# Side-chain replacements in a minibinder against a phage integrase SAM-like domain

This site asks a binder to satisfy the backbone hydrogen bonds of an exposed strand while covering nonpolar side chains interspersed with polar and charged ones. The target is a phage integrase SAM-like domain-containing protein from Flavobacteriaceae, and the binder has 75 residues.

Target sequence: MEVNLAYYRKKDWRKFLEMIDDRDSMHDTWKEWHKSYLIAKRNLTSQGLVVNDFAVDLNELKKYCSNRGLKIDGKARSQFVSDIK

Starting binder: MSKEFIRSMRKYSALTDKAAAEGNEAMSNAVLRELLKLSKAGTLEEQKAVKELTARLLSKFFPKIDVAVTPDENQ

The predicted pose of the binder on its target:
Amino acid sequence: MEVNLAYYRKKDWRKFLEMIDDRDSMHDTWKEWHKSYLIAKRNLTSQGLVVNDFAVDLNELKKYCSNRGLKIDGKARSQFVSDIK
Amino acid sequence: MSKEFIRSMRKYSALTDKAAAEGNEAMSNAVLRELLKLSKAGTLEEQKAVKELTARLLSKFFPKIDVAVTPDENQ
């Protein structure tokens, strides 16, 4: 079983938080988020999943959601990664 | 889908919800292992159901991480 984790670059973090519709559910800092990301990646890899980092282009994410009438929330971001991977 | 598969999926769905409510990492890991076993065989419909429950399990235990389990099943 293969999983793709959406990766957000540190330089994009401020723009990411400003554009998403679930800001209150997300970490305030990239450092906090990145720590959680690494914990998830290590846990899933240790259990035998193939874990891929998928670097998200914020402009493409915004277009994807706009074209489909979706809010930019966790469900839509995961759907984006699933569809374009 | 077989009756045995449906029963297994109901069981793992309930265990997923219980593990999340209790913060039970060991139970979450055990459910994931069983879902990995189920994912290796079965019809396309059954494999899709396993992937969807797996995605739900992972979203509950890593709520700030956006996860996609497989890209192709919904095309």
């Amino acid at each position: 079983m293969e999983v793709n984790l959406a990766y957000y670059r540190k330089k994009d973090w401020r723009k990411f938080l400003e554009m998403i519709d679930d800001r209150d559910s997300m970490h305030d800092t990239w450092k906090e988020w990145h720590k959680s990301y690494l914990i998830a990646k290590r846990n899933l890899t240790s259990q035998g999943l193939v874990v891929n980092d998928f670097a998200v282009d914020l402009n493409e994410l915004k277009k994807y959601c706009s074209n489909r009438g979706l809010k930019i929330d966790g469900k839509a971001r995961s759907q984006f990664v699933s569809d374009i991977k | 889908m077989s009756k045995e598969f449906i029963r297994s999926m109901r069981k793992y769905s309930a265990l997923t919800d219980k593990a999340a409510a209790e913060g039970n990492e060991a139970m979450s890991n055990a459910v994931l292992r069983e879902l990995l076993k189920l994912s290796k065989a079965g019809t396309l419909e059954e494999q899709k159901a396993v992937k969807e429950l797996t995605a739900r399990l992972l979203s509950k235990f890593f709520p700030k991480i956006d996860v996609a389990v497989t890209p192709d099943e919904n095309q």

All structures and binding effects described here are computed predictions, not measurements. Each candidate applies replacements to the incumbent, the best-ranked binder up to that point.

## I65E and A68T

Binder loop residue I65 rests against target W33, S36 and Y37. Binder A68 pairs its backbone with target N4 and touches V81 and S82. With I65E and A68T, predicted binding comes out weaker than for the starting design. E65 hydrogen-bonds to target W33 and S36, while T68 keeps the pairing and meets target S78. Placing a carboxylate against aromatic rings may cost more than the new bonds repay, but neither replacement is isolated.

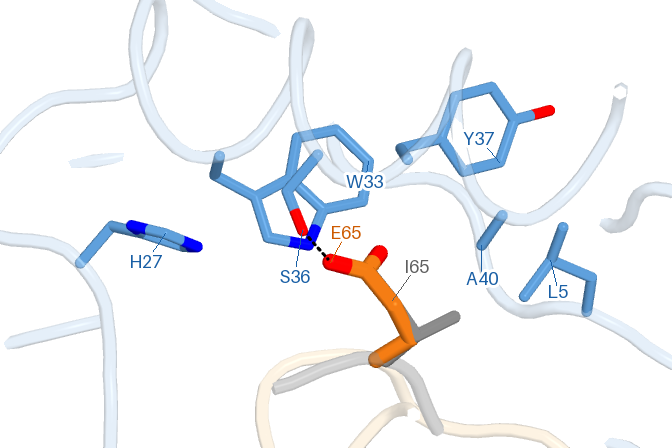
I65E, with the old side chain gray, the new one orange, and target residues including W33, S36 and Y37 blue. These views use one predicted model apiece and draw its polar contacts as dashes; the description keeps to bonds found in a majority of the models.

## F62M and I65T

In the binder loop, F62 covers target A40, N43 and L44, and I65 covers target W33, S36 and Y37. F62M with I65T: a worse predicted binder. M62 loses target N43, and T65 exchanges all three partners for target A40. Reduced nonpolar coverage of this helix is a plausible cause.

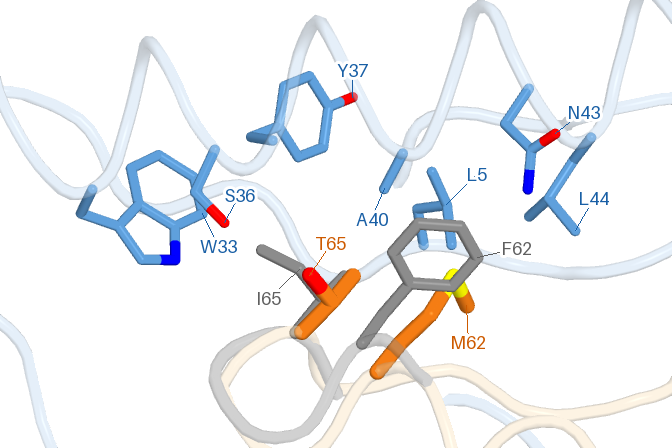
F62M and I65T beside target W33, Y37, A40 and L44.

## S39Y

S39, in binder helix 2, only grazes target M1. As for S39Y, the binder ends up binding better in the prediction, and this candidate becomes the incumbent. Y39 lies against target M1, probably shielding a flexible, nonpolar side chain that serine is too small to cover. Among other shifts, binder N29 gains a hydrogen bond to target N43.

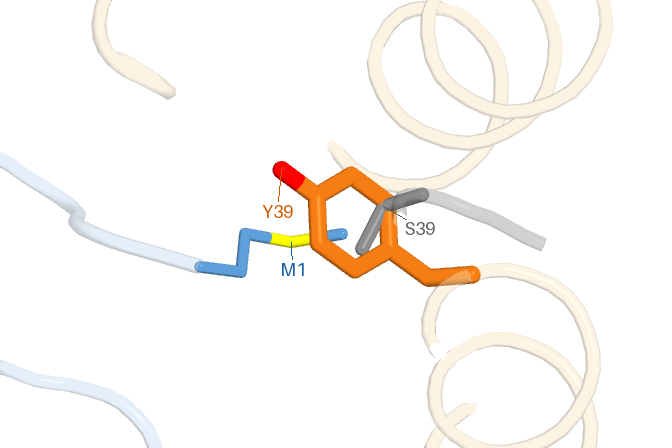
S39Y beside target M1.

## L36I and S59H

L36, in binder helix 2, touches target M1, Q47 and L49, whereas S59 in helix 3 has no lasting target partner. Following L36I and S59H, the binder is expected to bind about as tightly as the incumbent, which stays. I36 loses target M1 but retains Q47 and L49, and H59 remains unengaged, consistent with a largely preserved interface.

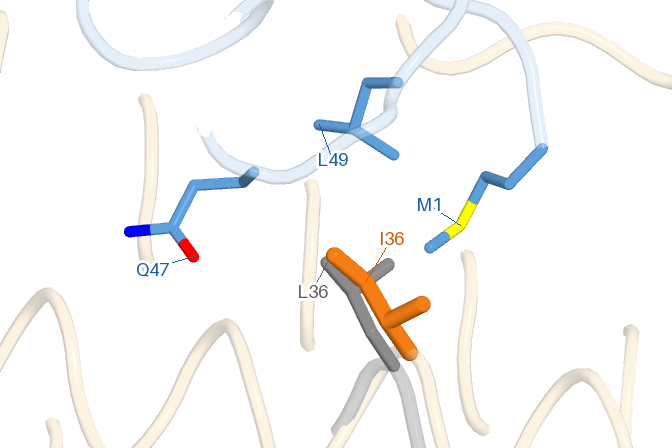
L36I with target M1, Q47 and L49.

## E73K

E73, in the binder's tail, makes no persistent contact with the target. With E73K, the modelled binder appears to bind about as tightly, and the replacement is not kept. K73 also lacks a partner, which probably explains why reversing the charge matters little.

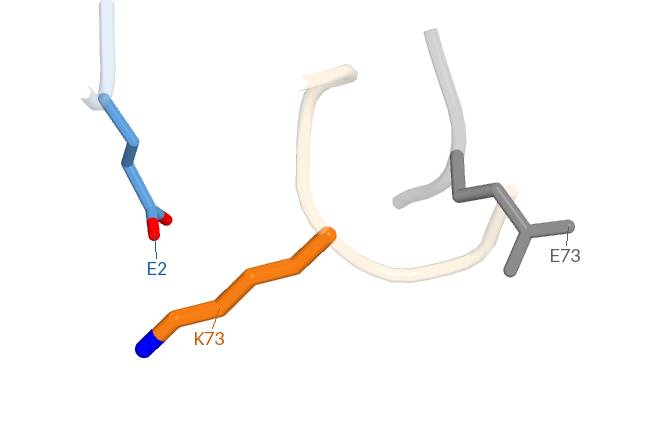
E73K near target E2, with the old binder overlaid on the new pose.

## L36I and F61M

Binder L36 contacts target M1, Q47 and L49, while F61 in binder helix 3 skims target N43. With L36I and F61M, predicted binding comes out stronger than for the incumbent, and both carry forward. I36 again gives up target M1, and M61 remains marginal. The contacts do not explain the gain. The neutral result for L36I with S59H hints at a role for F61M without isolating it.

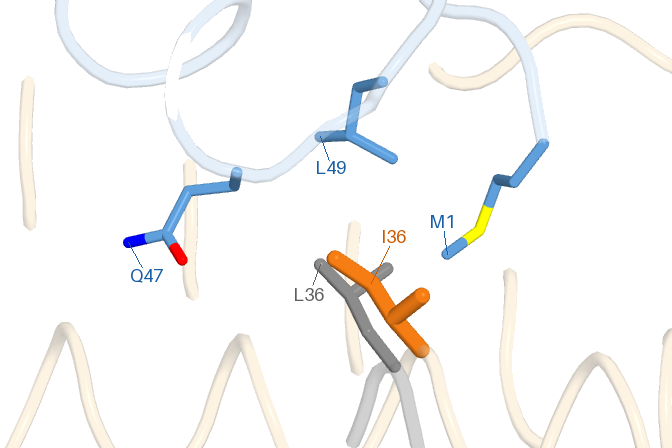
L36I beside target M1, Q47 and L49.

## L58G and D66S

L58, in binder helix 3, meets target L44. Binder loop residue D66 pairs with the target A6 backbone, hydrogen-bonds to Y8 and forms a salt bridge with R77. L58G with D66S: a far worse predicted binder. G58 loses its contact, and S66 keeps the pairing but neither side-chain bond. Glycine removes nonpolar bulk and may destabilize the helix, although its cost cannot be separated from that of serine.

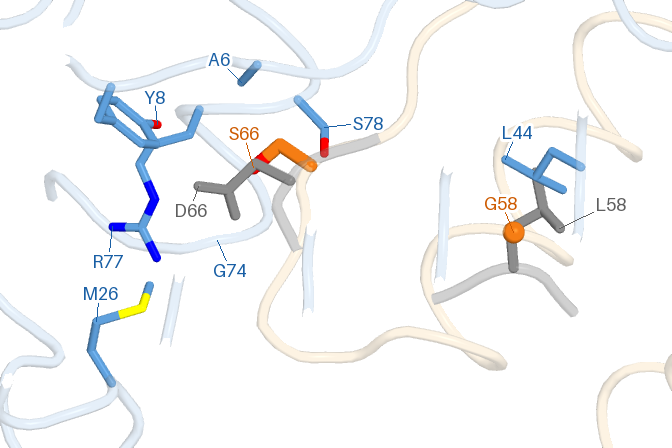
L58G and D66S with target A6, Y8, L44 and R77.

## L58I and V67A

Binder L58 touches target L44. In the binder strand, V67 contacts target L5 and bonds through its backbone to S78. As for L58I and V67A, the modelled binder ends up binding about as well as before, so the incumbent stays. I58 adds target V3, while A67 loses target L5 but keeps its hydrogen bond. The effects may be small or may cancel.

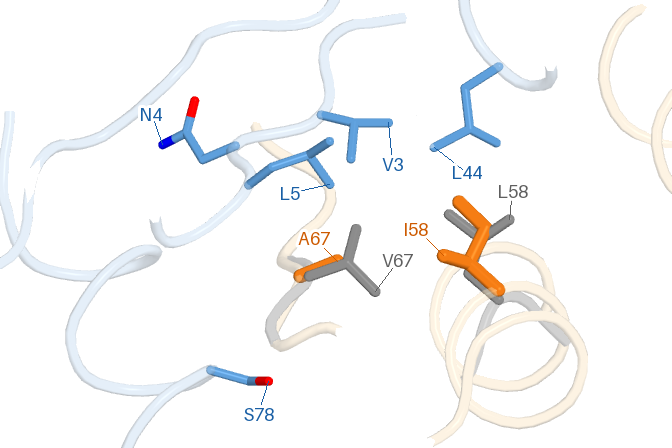
L58I and V67A with target V3, L5, L44 and S78.

## L32D and P71Q

L32, in binder helix 2, leans on target Q47, and P71 in the binder tail brushes target S82. Following L32D and P71Q, the binder is expected to bind less tightly. Both new residues keep the same partners, so lost contacts do not explain the decline. One possibility is the cost of partly removing water from the charged D32.

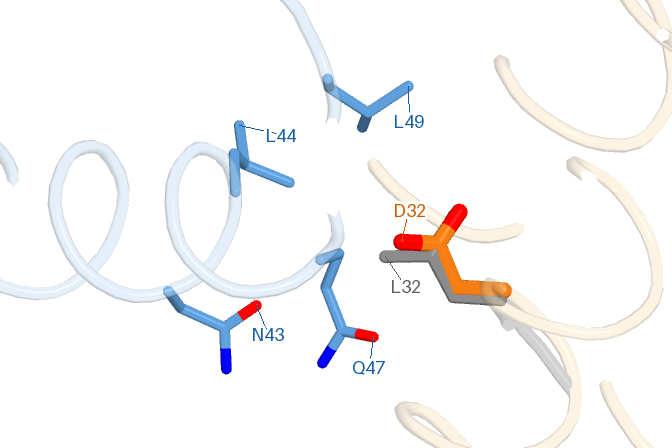
L32D near target N43, L44, Q47 and L49.

## E73K on the updated incumbent

Binder E73 still has no stable partner in the incumbent carrying L36I and F61M. With E73K, the binder appears to bind about as tightly in the prediction, and the incumbent is retained. K73 makes only glancing contact with target E2, probably too little to benefit from the opposite charges.

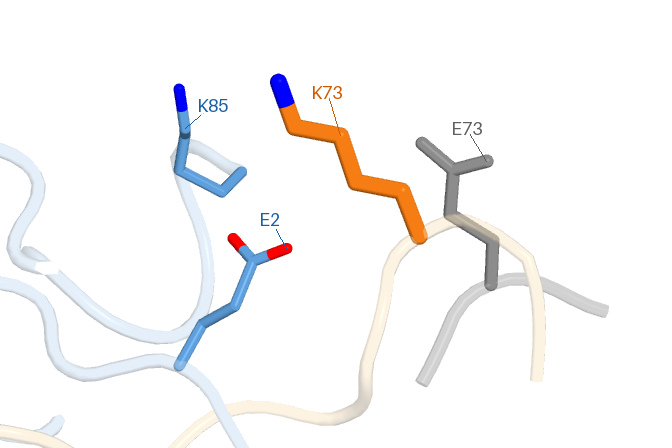
E73K with target E2 and K85.

## R33K and D66E

R33, in binder helix 2, scarcely reaches target Q47, while binder D66 engages target A6, Y8 and R77. With R33K and D66E, computed binding comes out weaker than for the incumbent. K33 stays peripheral. E66 preserves the aspartate's bonds and adds packing against target Y8 and S78, but binder V67 loses its hydrogen bond to S78. The longer side chain may strain the local fit, though R33K could also contribute.

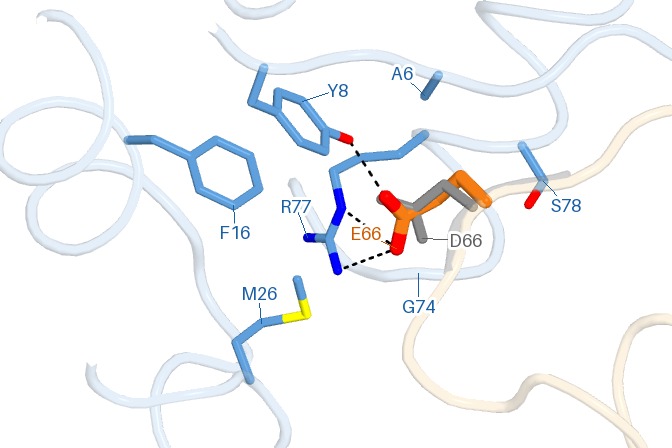
D66E among target A6, Y8, R77 and S78.

## T54Y and V67T

T54, in binder helix 3, touches target M1, and binder V67 engages target L5 and S78. T54Y with V67T: a far worse predicted binder. Y54 reaches target L49 as well as M1, and T67 keeps the valine's partners, so the contacts leave the loss unexplained. Crowding by the ring or a hydroxyl beside the target leucine could be responsible.

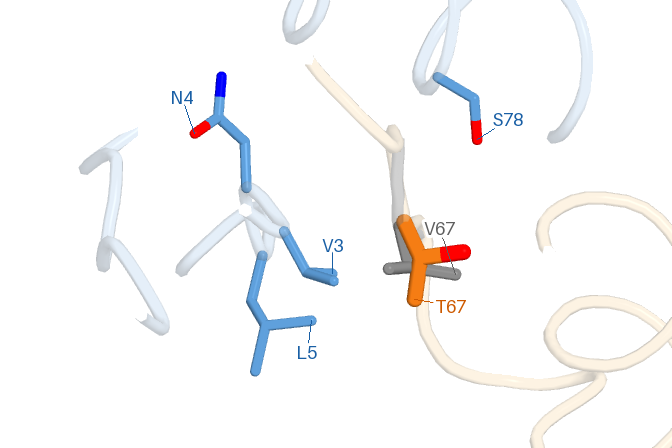
V67T beside target V3, N4, L5 and S78.

## T54Y and A68L

Binder T54 contacts target M1, while binder A68 pairs with target N4 and touches S82. As for T54Y and A68L, the binder ends up binding far worse in the prediction. Y54 again adds target L49 and L68 keeps its partners, but the bond from binder V67 to target S78 disappears, as does contact between binder I65 and target A40. Two large losses sharing T54Y suggest that tyrosine is too bulky here, although neither isolates it.

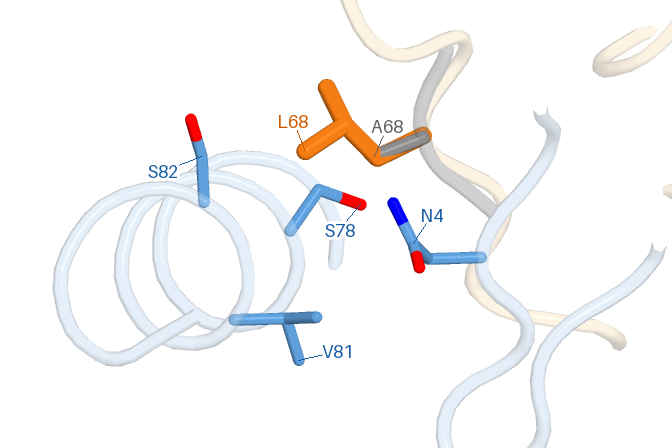
A68L with target N4, S78, V81 and S82.

## D66E

Binder D66, bonded to target A6, Y8 and R77, now changes alone. Following D66E, the binder is expected to bind less tightly, so this replacement carries a cost without R33K. E66 again keeps those bonds and adds packing, while binder K64 loses its backbone hydrogen bond to target W33. Both glutamate candidates lose a nearby backbone bond, suggesting that the extra methylene displaces the surrounding chain.

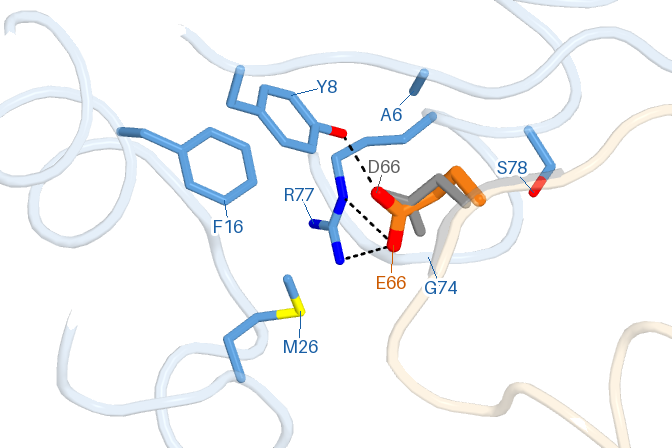
D66E beside target A6, Y8, R77 and S78.

## K51I and E73K

K51, in binder helix 3, only just reaches target M1, and binder E73 is unengaged. With K51I and E73K, the modelled binder appears to bind more tightly, and both enter the incumbent. I51 and its neighbour V50 settle against target M1, while K73 contacts target E2 and bonds to it through the backbone. Because E73K alone is neutral on the same background, the gain points to K51I, possibly in cooperation with K73. Better nonpolar enclosure of the methionine is the likely reason.

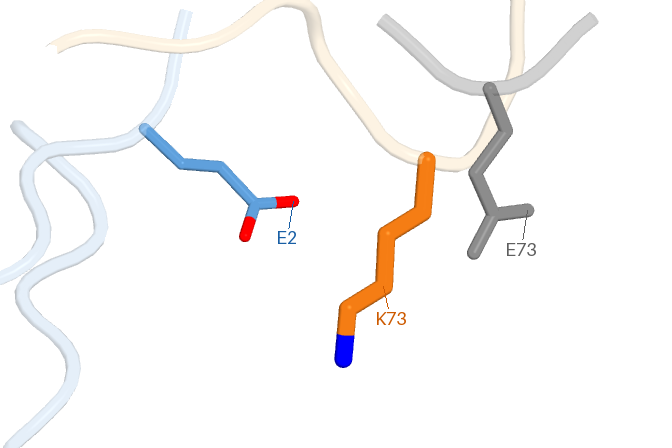
E73K beside target E2, with the old binder superimposed on the new pose.

## D66G and T70K

Binder D66 bonds to target A6, Y8 and R77. In the binder strand, T70 pairs with target E2 and hydrogen-bonds to N4. With D66G and T70K, predicted binding comes out about equal to that of the incumbent, which stays. Both backbone pairings survive, the side-chain bonds vanish, and K70 meets target S82. The salt bridge thus seems dispensable here, perhaps because glycine's flexibility or the lysine compensates. This also casts suspicion on L58G in the earlier loss with D66S.

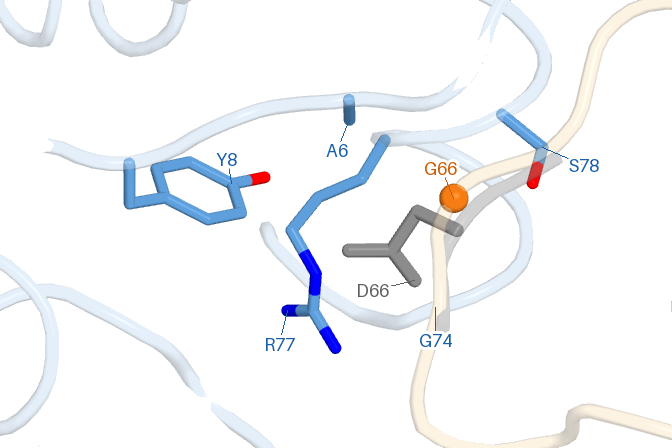
D66G with target A6, Y8 and R77.

## L35F

L35, in binder helix 2, has only marginal contact with target M1. L35F: essentially no change in predicted binding, and the incumbent stays. F35 is equally marginal, so the larger ring apparently covers little additional target surface.

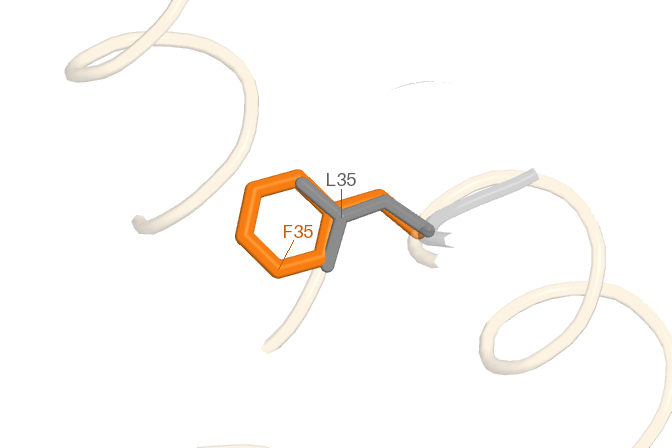
L35F, with no target residue near enough to be drawn.

## L38M and A68S

L38, in binder helix 2, has no regular target partner. Binder A68 bonds to target N4 and touches V81 and S82. As for L38M and A68S, the modelled binder ends up binding about as well as before, and neither is kept. M38 stays unengaged, while S68 hydrogen-bonds to target N4 and loses V81. A small polar side chain seems to fit this partly polar setting.

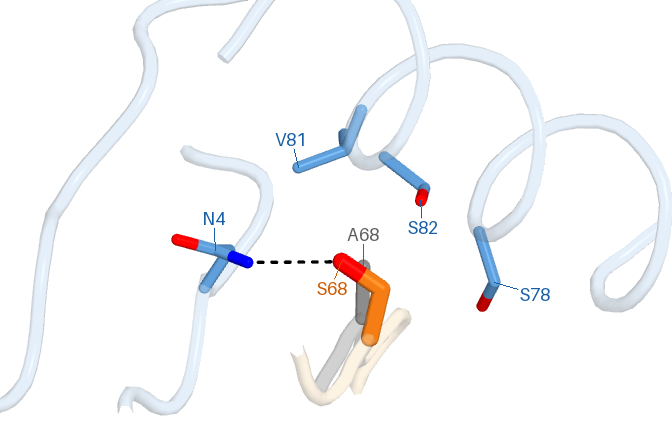
A68S among target N4, S78, V81 and S82.

## L58I

Binder L58 now lies against target V3 and L44. Following L58I, the binder is expected to bind about as tightly as the incumbent, which is retained. I58 touches both residues, suggesting that either branched hydrocarbon can fill this space.

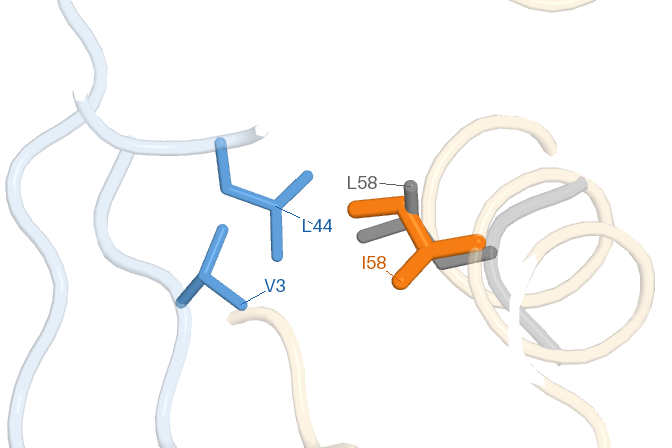
L58I with target V3 and L44.

## The design carrying L36I, S39Y, K51I, F61M and E73K

The overall best design combines these five replacements and is predicted to bind far better than the start, with a confidently modelled interface.

Final binder: MSKEFIRSMRKYSALTDKAAAEGNEAMSNAVLRELIKLYKAGTLEEQKAVIELTARLLSKMFPKIDVAVTPDKNQ

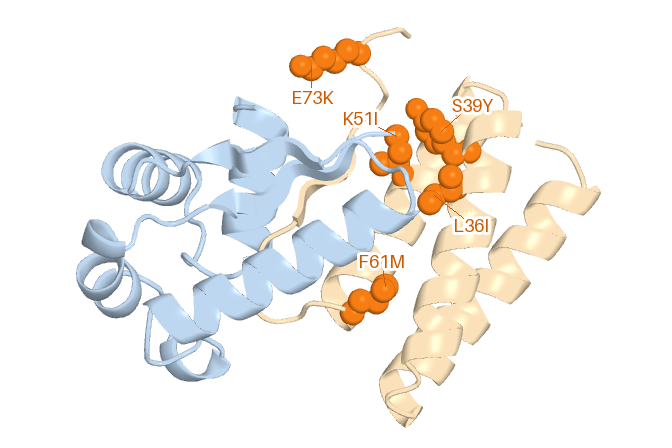
The final complex, with the target pale blue, the binder pale orange, and side chains that differ from the start as orange spheres.

## What this target wants from a binder

The predictions favor nonpolar enclosure of target M1, with tyrosine at binder position 39, isoleucine at 51 and a compact threonine retained at 54. Leucine or isoleucine at binder 58 covers target V3 and L44. The favored designs also keep hydrophobic side chains at binder 32 and 36 near target L49, at 62 against target A40 and L44, and at 65 against target W33 and Y37.

Backbone pairing carries much of the remaining interface, joining binder 66, 68 and 70 to target A6, N4 and E2. Aspartate suits binder 66, although glycine is tolerated alongside T70K. Valine or alanine appears acceptable at binder 67, as does alanine or serine at 68.

The predictions disfavor glutamate at binder 66 despite its added contacts. On the less certain evidence of paired replacements, they also argue against tyrosine at 54, glycine at 58, aspartate at 32, polar side chains at 65 or 67, and leucine at 68.